Engineer: The target is the DNA mimic protein DMP19 C-terminal domain-containing protein from Methylobacterium, possibly just one domain of it: MPRLIVPFPSDADMADDDSVVENFFDSVHSYLDRHVHDTDRSIAETDCPEIEVCQALFYEAQINNGGHIQFVCNTNDDEETYRAVASGLMRVGARRHLAVLLDFVEWRRGNPALMHGMLRQPDPYQGPHRPFFDRCDDAFFAESEARISRYAADWIRSSVHVAQVPIEEYLDYKAGRRSHTLL

The starting design is a 69-residue minibinder: MTKEEKLEKLFEEQIEILKKAGVTNPDDILEVEGEDGKTLILLPKKPIEPEERKELKKIWQKIIKLYNS

Backbone model:
Amino acid sequence: MPRLIVPFPSDADMADDDSVVENFFDSVHSYLDRHVHDTDRSIAETDCPEIEVCQALFYEAQINNGGHIQFVCNTNDDEETYRAVASGLMRVGARRHLAVLLDFVEWRRGNPALMHGMLRQPDPYQGPHRPFFDRCDDAFFAESEARISRYAADWIRSSVHVAQVPIEEYLDYKAGRRSHTLL
Amino acid sequence: MTKEEKLEKLFEEQIEILKKAGVTNPDDILEVEGEDGKTLILLPKKPIEPEERKELKKIWQKIIKLYNS
């Protein structure tokens, strides 16, 4: 991953956690859209901090929308996804959410029949796996005093190249007319 | 002992548990990195016996607590 630029149009947007996270996510995905569709191996870089933080943000979005069942189903129980989310959570300091994820990772290793049954059935929200997934969701939201996106926004402000740009230049970034990479 | 020395010991303990469980091929291990790009947590890609699985989880919990201190 080359060095990314995260553009923002104002100090108010830079102070707003959701704006910071959205602009960061757009920068990473703009790079991936330009460079990853060429080969599957380009996306397999396992040590890219920016992608890992995006995966942690994706995890939060999945849990907020449909819980750990949705997260697992939408990622097809992919172990590389769990590794990338874990690294992202560790980098941004969302350590209580990391503990929830790793508890799930241990449990799924011990319950392959329940995982297989969930993934094969028409409604993954029903079945003997449900009580464990409910506990994962409860634990996730019990730790939600500070959101993953708040941790991520702080990390982005301190660790990624953010730049205030004129509004017309910012709109060029959002429209894909300007590269999100520094040279 | 420093935080970094304690983390290094916990990393080595994970390696020993994985060896005991028969997981020695790097291709069968996923690496979770912290800030400085140092690997802190090891996730096996294949099933291991319940005893080793629970031992790893205890080490992971120690790492999370220590990393935050």

How does it sit?

Analyst: Two strands and the second helix lie against a mostly helical face of the target. On the strands, binder Leu30, Val32 and Leu43 meet target Arg83, while Leu40 and Ile41 rest on target Met90. On the helix, binder Arg53 and Lys57 pair with target Glu106, and Trp60 and Ile64 cover target Leu102 and Leu98. All structures and binding changes here are computed, not measured.

Engineer: The first round is E33K/R53Q. Binder Glu33 pairs with target Arg91 but lies near the like-charged Asp47, and Arg53 forms a salt bridge with target Glu106. Does this strengthen binding?

Analyst: No, predicted binding gets weaker, so the starting design remains the reference, our best so far. Lys33 rests against target Asp47 and loses the Arg91 pairing. Gln53 hydrogen-bonds to target Arg109 but, being neutral, cannot keep the salt bridge. Either loss could matter.

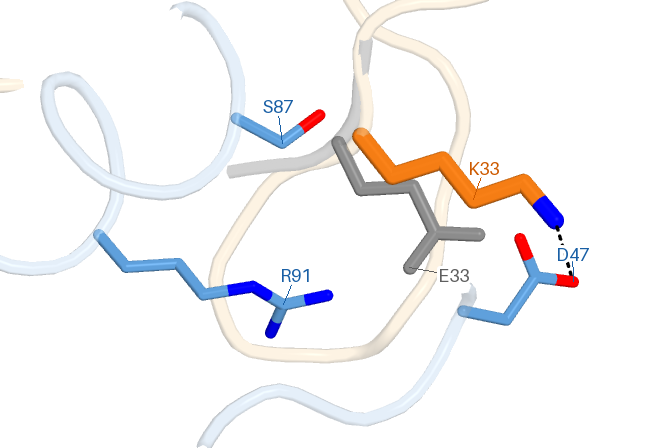
E33K beside target Asp47, Ser87 and Arg91, with the old side chain gray, the new one orange and target residues blue. Here and below, any dashes link polar atoms that lie close in one sampled model; the text counts only contacts that most of the models share.

Engineer: Next is E33K/K46R/Q61N. Glu33 again starts paired with target Arg91, Lys46 grazes target Arg109, and Gln61 has no steady contact. Does this weaken the interaction?

Analyst: No, the modelled interaction tightens, and this becomes the reference. Lys33 lies against target Asp47 and keeps its backbone hydrogen bond to Ser87, while the other swaps add no contacts. Removing the repulsion with Asp47 is a plausible reason, though no swap is isolated.

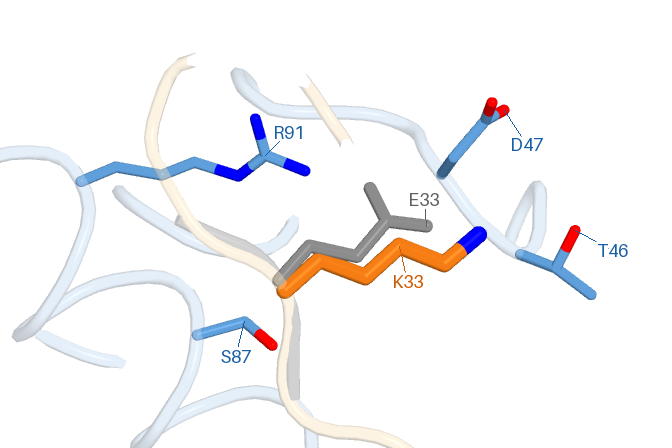
E33K with target Thr46, Asp47, Ser87 and Arg91.

Engineer: Take E35D/T39A/R53Q. Loop residue Glu35 brushes target Arg91, Thr39 has no steady contact, and Arg53 lies against target Glu106, Arg109 and Gly110. Better binder or worse?

Analyst: A worse one, by prediction. Asp35 only skims target Arg91 and Trp155. Gln53 loses the salt bridge to target Glu106, and binder Lys57 packs less against that residue. This acidic spot probably favors a long, positive side chain.

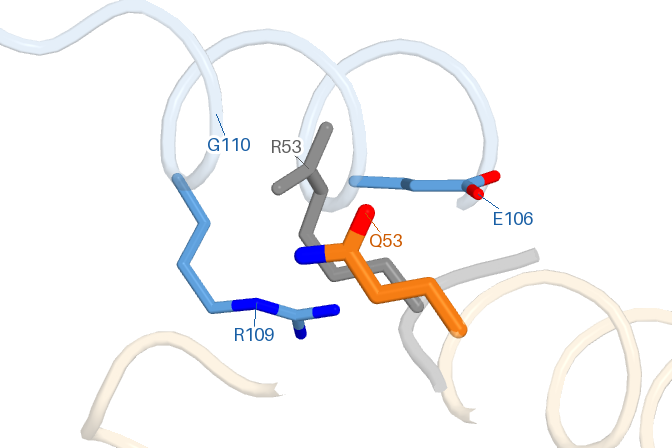
R53Q with target Glu106, Arg109 and Gly110.

Engineer: Does E35D alone, shortening the acid that brushes target Arg91, strengthen binding?

Analyst: No, computed binding gets weaker. Asp35 now packs against target Arg91, and binder Val32 gains contact with target Met90, so the contacts don't explain the decline.

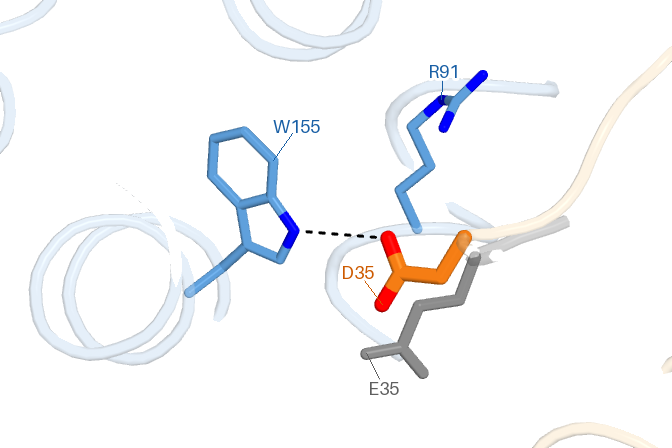
E35D with target Arg91 and Trp155.

Engineer: Does E35D/T39A weaken the interaction? It changes that same acid near target Arg91, plus the noncontacting Thr39.

Analyst: No, the interaction is predicted to tighten, and both swaps enter the reference. Asp35 hydrogen-bonds to target Trp155, and binder Ile41 gains contact with target Leu102. Ala39 has no steady contact, yet it is the only difference from the previous round, so it may help by letting the loop settle differently. The third round differs from this only by R53Q, which pins that setback on losing the arginine.

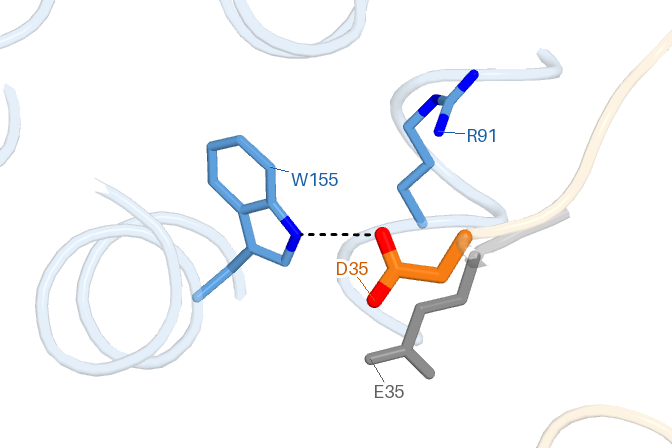
E35D with target Arg91 and Trp155.

Engineer: Leu43, on the second strand, packs against target Arg83. Does L43I make a better or a worse binder?

Analyst: A much worse one in the model. Ile43 loses that contact and only grazes target Leu102 and Val105, while binder Arg53 slips off target Arg109. Isoleucine branches nearer the backbone, which probably fits this space poorly.

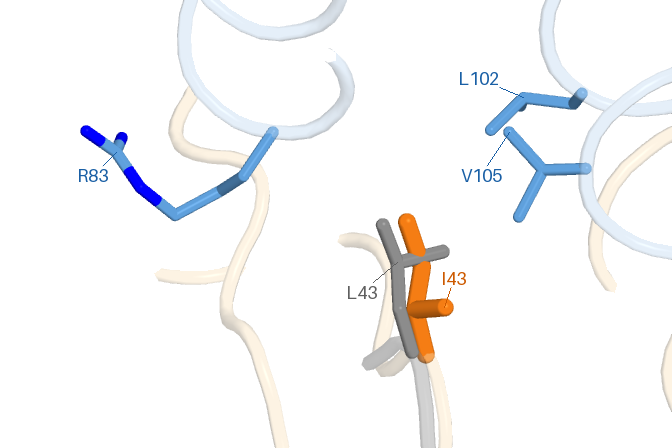
L43I with target Arg83, Leu102 and Val105.

Engineer: Now E31R/K33N/N61K. Glu31 skims target Arg83 and Ser87, Lys33 forms a salt bridge with target Asp47 in this reference, and Asn61 brushes target Ala99. Does binding strengthen?

Analyst: No, predicted binding gets far weaker. Asn33 trades the salt bridge for a hydrogen bond, Arg31 remains marginal, and Lys61 has no steady contact. The lost charge pair may contribute, as may a new positive charge near target Arg83.

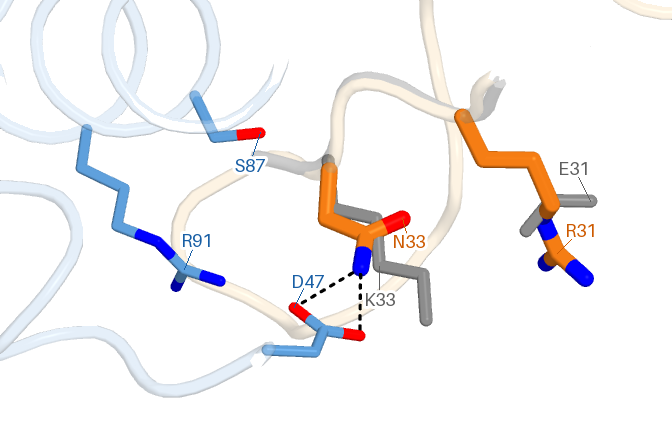
K33N and E31R with target Asp47, Ser87 and Arg91.

Engineer: Val23 sits in a loop with no steady target contact. Does V23I weaken the interaction?

Analyst: Yes, it weakens the computed interaction. Ile23 makes no steady contact either, so the interface offers no explanation.

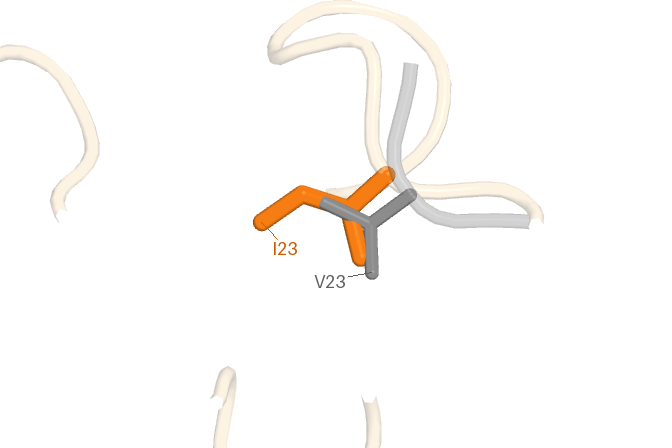
V23I, with no target residue close enough to be drawn.

Engineer: Consider E31A/I41V/K65M. Glu31 skims target Arg83 and Ser87, Ile41 packs against target Met90 and Leu102, and Lys65 has a backbone hydrogen bond with target Arg95. Better or worse?

Analyst: Far worse, as modelled. Val41 keeps target Leu102 but loses Met90, Met65 loses the hydrogen bond, and Ala31 stays peripheral. Valine may be too short to span both hydrophobic partners, but the swaps can't be separated.

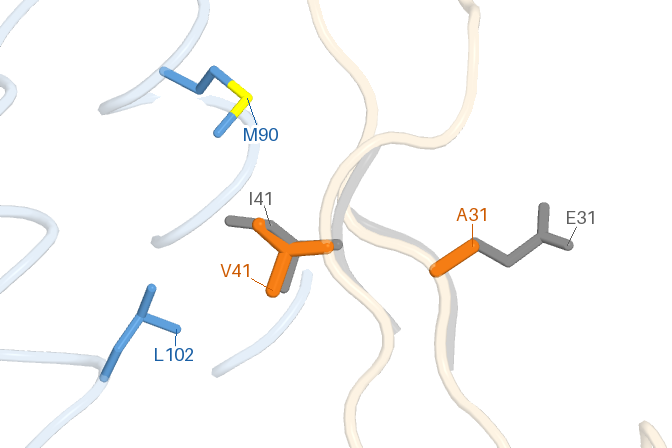
I41V and E31A with target Met90 and Leu102.

Engineer: In D35A/R46K/N61E, the outgoing Asp35 hydrogen-bonds to target Trp155, while Arg46 and Asn61 lightly touch target Arg109 and Ala99, respectively. Does this strengthen binding?

Analyst: No, binding is expected to be much weaker. Ala35 cannot make that hydrogen bond, Lys46 changes little, and Glu61 brings a negative charge near target Asp103. Binder Arg53 and Lys57 also lose packing. The missing bond and the repulsion are both plausible causes.

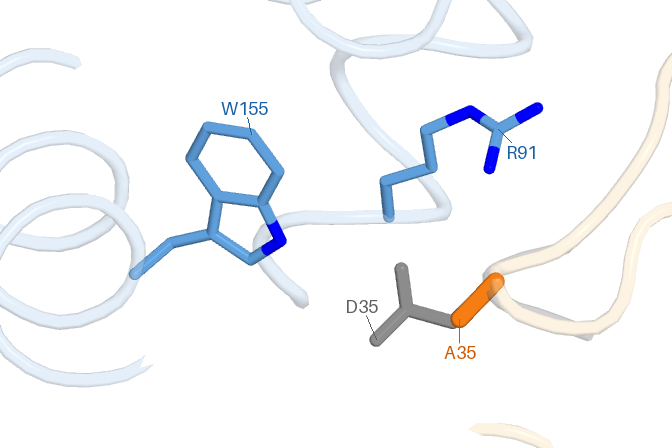
D35A with target Arg91 and Trp155.

Engineer: What about L30W/I41V/N61M? Leu30 lies against target Glu79, Glu80 and Arg83, Ile41 spans target Met90 and Leu102, and Asn61 brushes target Ala99. Does the interaction weaken?

Analyst: Yes, sharply, in the prediction. The binder has no reliable placement, so new contacts can't be read. Tryptophan may be too bulky here, although I41V also appears in an earlier large decline.

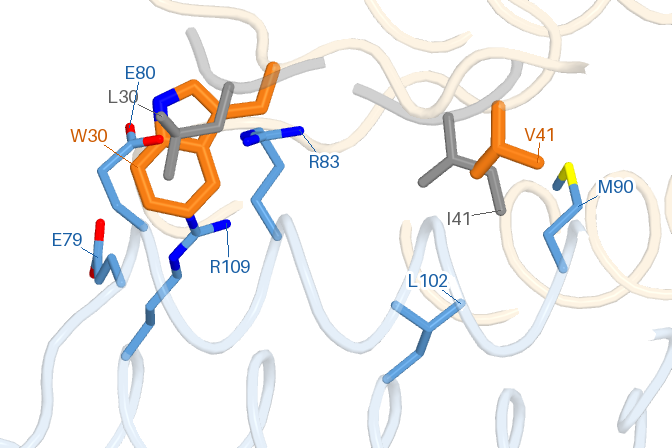
L30W and I41V with target Glu79, Glu80, Arg83, Met90, Leu102 and Arg109.

Engineer: Then L30M/K57V/N68H. Leu30 has those same partners, Lys57 forms salt bridges with target Asp103 and Glu106, and Asn68 touches target Gly93 and Arg95. A better binder or a worse one?

Analyst: A far worse one by prediction, again with no trustworthy pose. Valine cannot replace lysine's two salt bridges, which makes K57V a suspect, but only one of three.

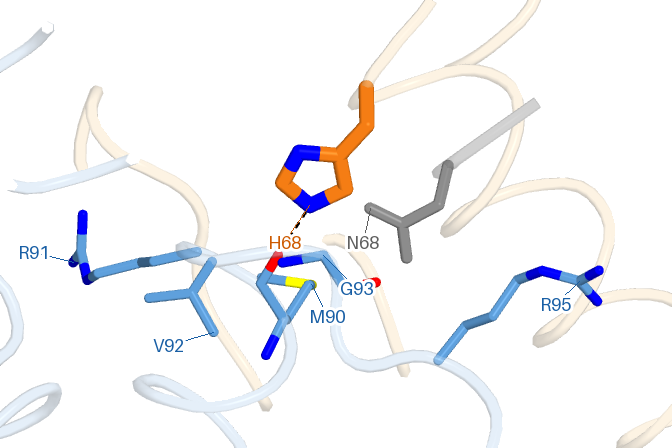
N68H with target Met90, Arg91, Val92, Gly93 and Arg95.

Engineer: Val32 rests on target Ala86 and Ser87. Does V32I strengthen binding?

Analyst: No, modelled binding gets much weaker. Ile32 adds contact with target Met90, but binder Gly34 and Asp35 lose their hydrogen bonds to target Arg91 and Trp155. The extra carbon probably nudges the adjoining loop out of position.

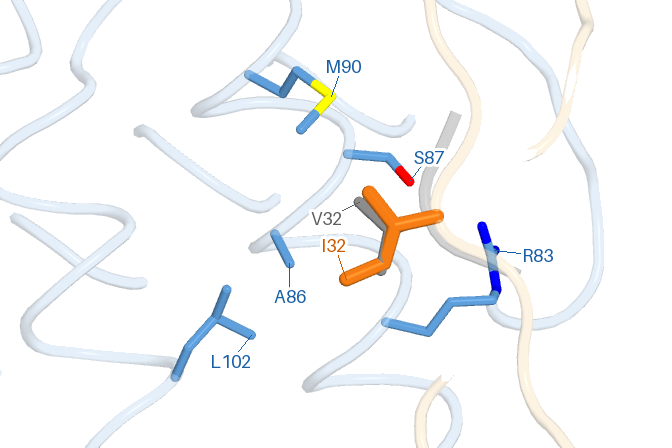
V32I with target Arg83, Ala86, Ser87, Met90 and Leu102.

Engineer: K33E/D35A replaces the lysine paired with target Asp47 and the aspartate bonded to target Trp155. Does it weaken the interaction?

Analyst: Yes, the predicted interaction weakens greatly, and the binder's placement is uncertain. Restoring an acid near target Asp47 while removing the Trp155 partner plausibly undoes two anchors at once.

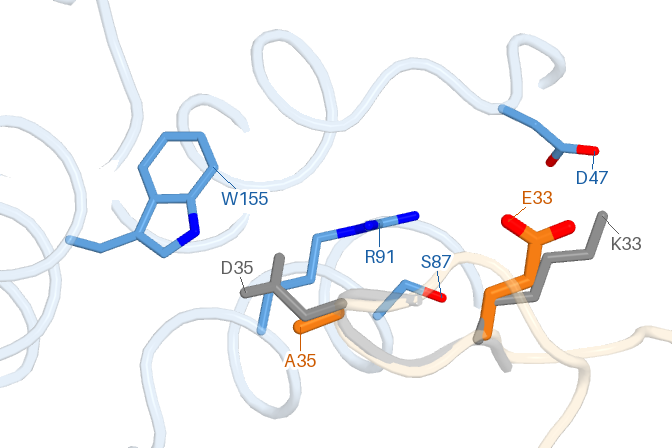
K33E and D35A laid onto the earlier design's pose, with target Asp47, Ser87, Arg91 and Trp155.

Engineer: With K33M/G34R/K57E, we replace Lys33 at target Asp47, Gly34 with its backbone bond to target Arg91, and Lys57 at target Asp103 and Glu106. Better or worse?

Analyst: Much worse as computed, and the binder sits differently. Met33 meets target Met90 and Arg91. Arg34 pairs with target Asp47 and Glu80 but approaches the positive Arg83, and Glu57 merely brushes target Arg95. Reversing the charge facing two target acids may help drive the shift.

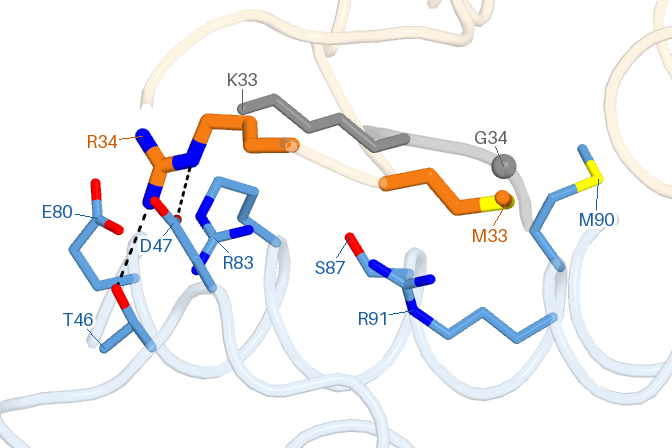
K33M and G34R with target Thr46, Asp47, Glu80, Arg83, Ser87, Met90 and Arg91.

Engineer: Leu40, on the second strand, packs against target Met90. Does L40K strengthen binding?

Analyst: Yes, it strengthens predicted binding and becomes the reference. Lys40 has no steady target contact, but binder Val32, Asp35 and Leu43 gain packing against target Arg83, Arg91 and Val105, respectively. The benefit seems indirect, perhaps from the strands settling differently.

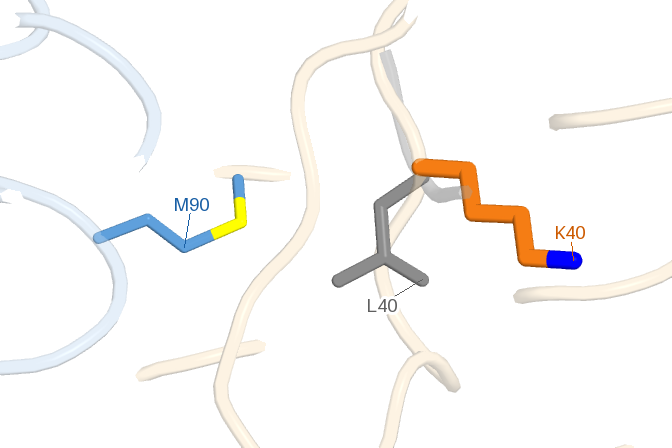
L40K with target Met90.

Engineer: Which design is best overall?

Analyst: That one, carrying E33K/E35D/T39A/L40K/K46R/Q61N. It is predicted to bind far better than the start, with a confidently modelled interface.

Its sequence is: MTKEEKLEKLFEEQIEILKKAGVTNPDDILEVKGDDGKAKILLPKRPIEPEERKELKKIWNKIIKLYNS

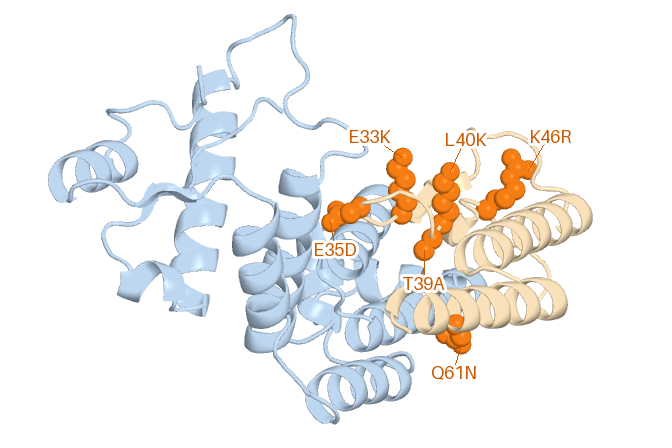
The whole final complex, with the target pale blue, the binder pale orange and side chains that differ from the start as orange spheres.

Engineer: So what does this target want from a binder?

Analyst: The predictions favor long, positive side chains at binder positions 53 and 57, facing target Glu106 and Asp103. They favor closely fitted hydrophobic residues on the strands: Leu30 and Val32 by target Arg83, Ile41 on target Leu102, and Leu43 on target Val105. Binder Trp60, Ile64 and Tyr67 cover target Leu102, Leu98 and Met90 at both start and finish, though no swap tests them.

Around the loop, they favor Asp35 bonding to target Arg91 and Trp155, provided Ala39 accompanies it, and lysine at 40. Lysine also seems preferred at 33, although the final model keeps only its backbone bond to target Ser87. They argue against isoleucine at 23, 32 or 43 and glutamine at 53, and, less certainly, against acids at 33, 57 or 61, near the target's own acids.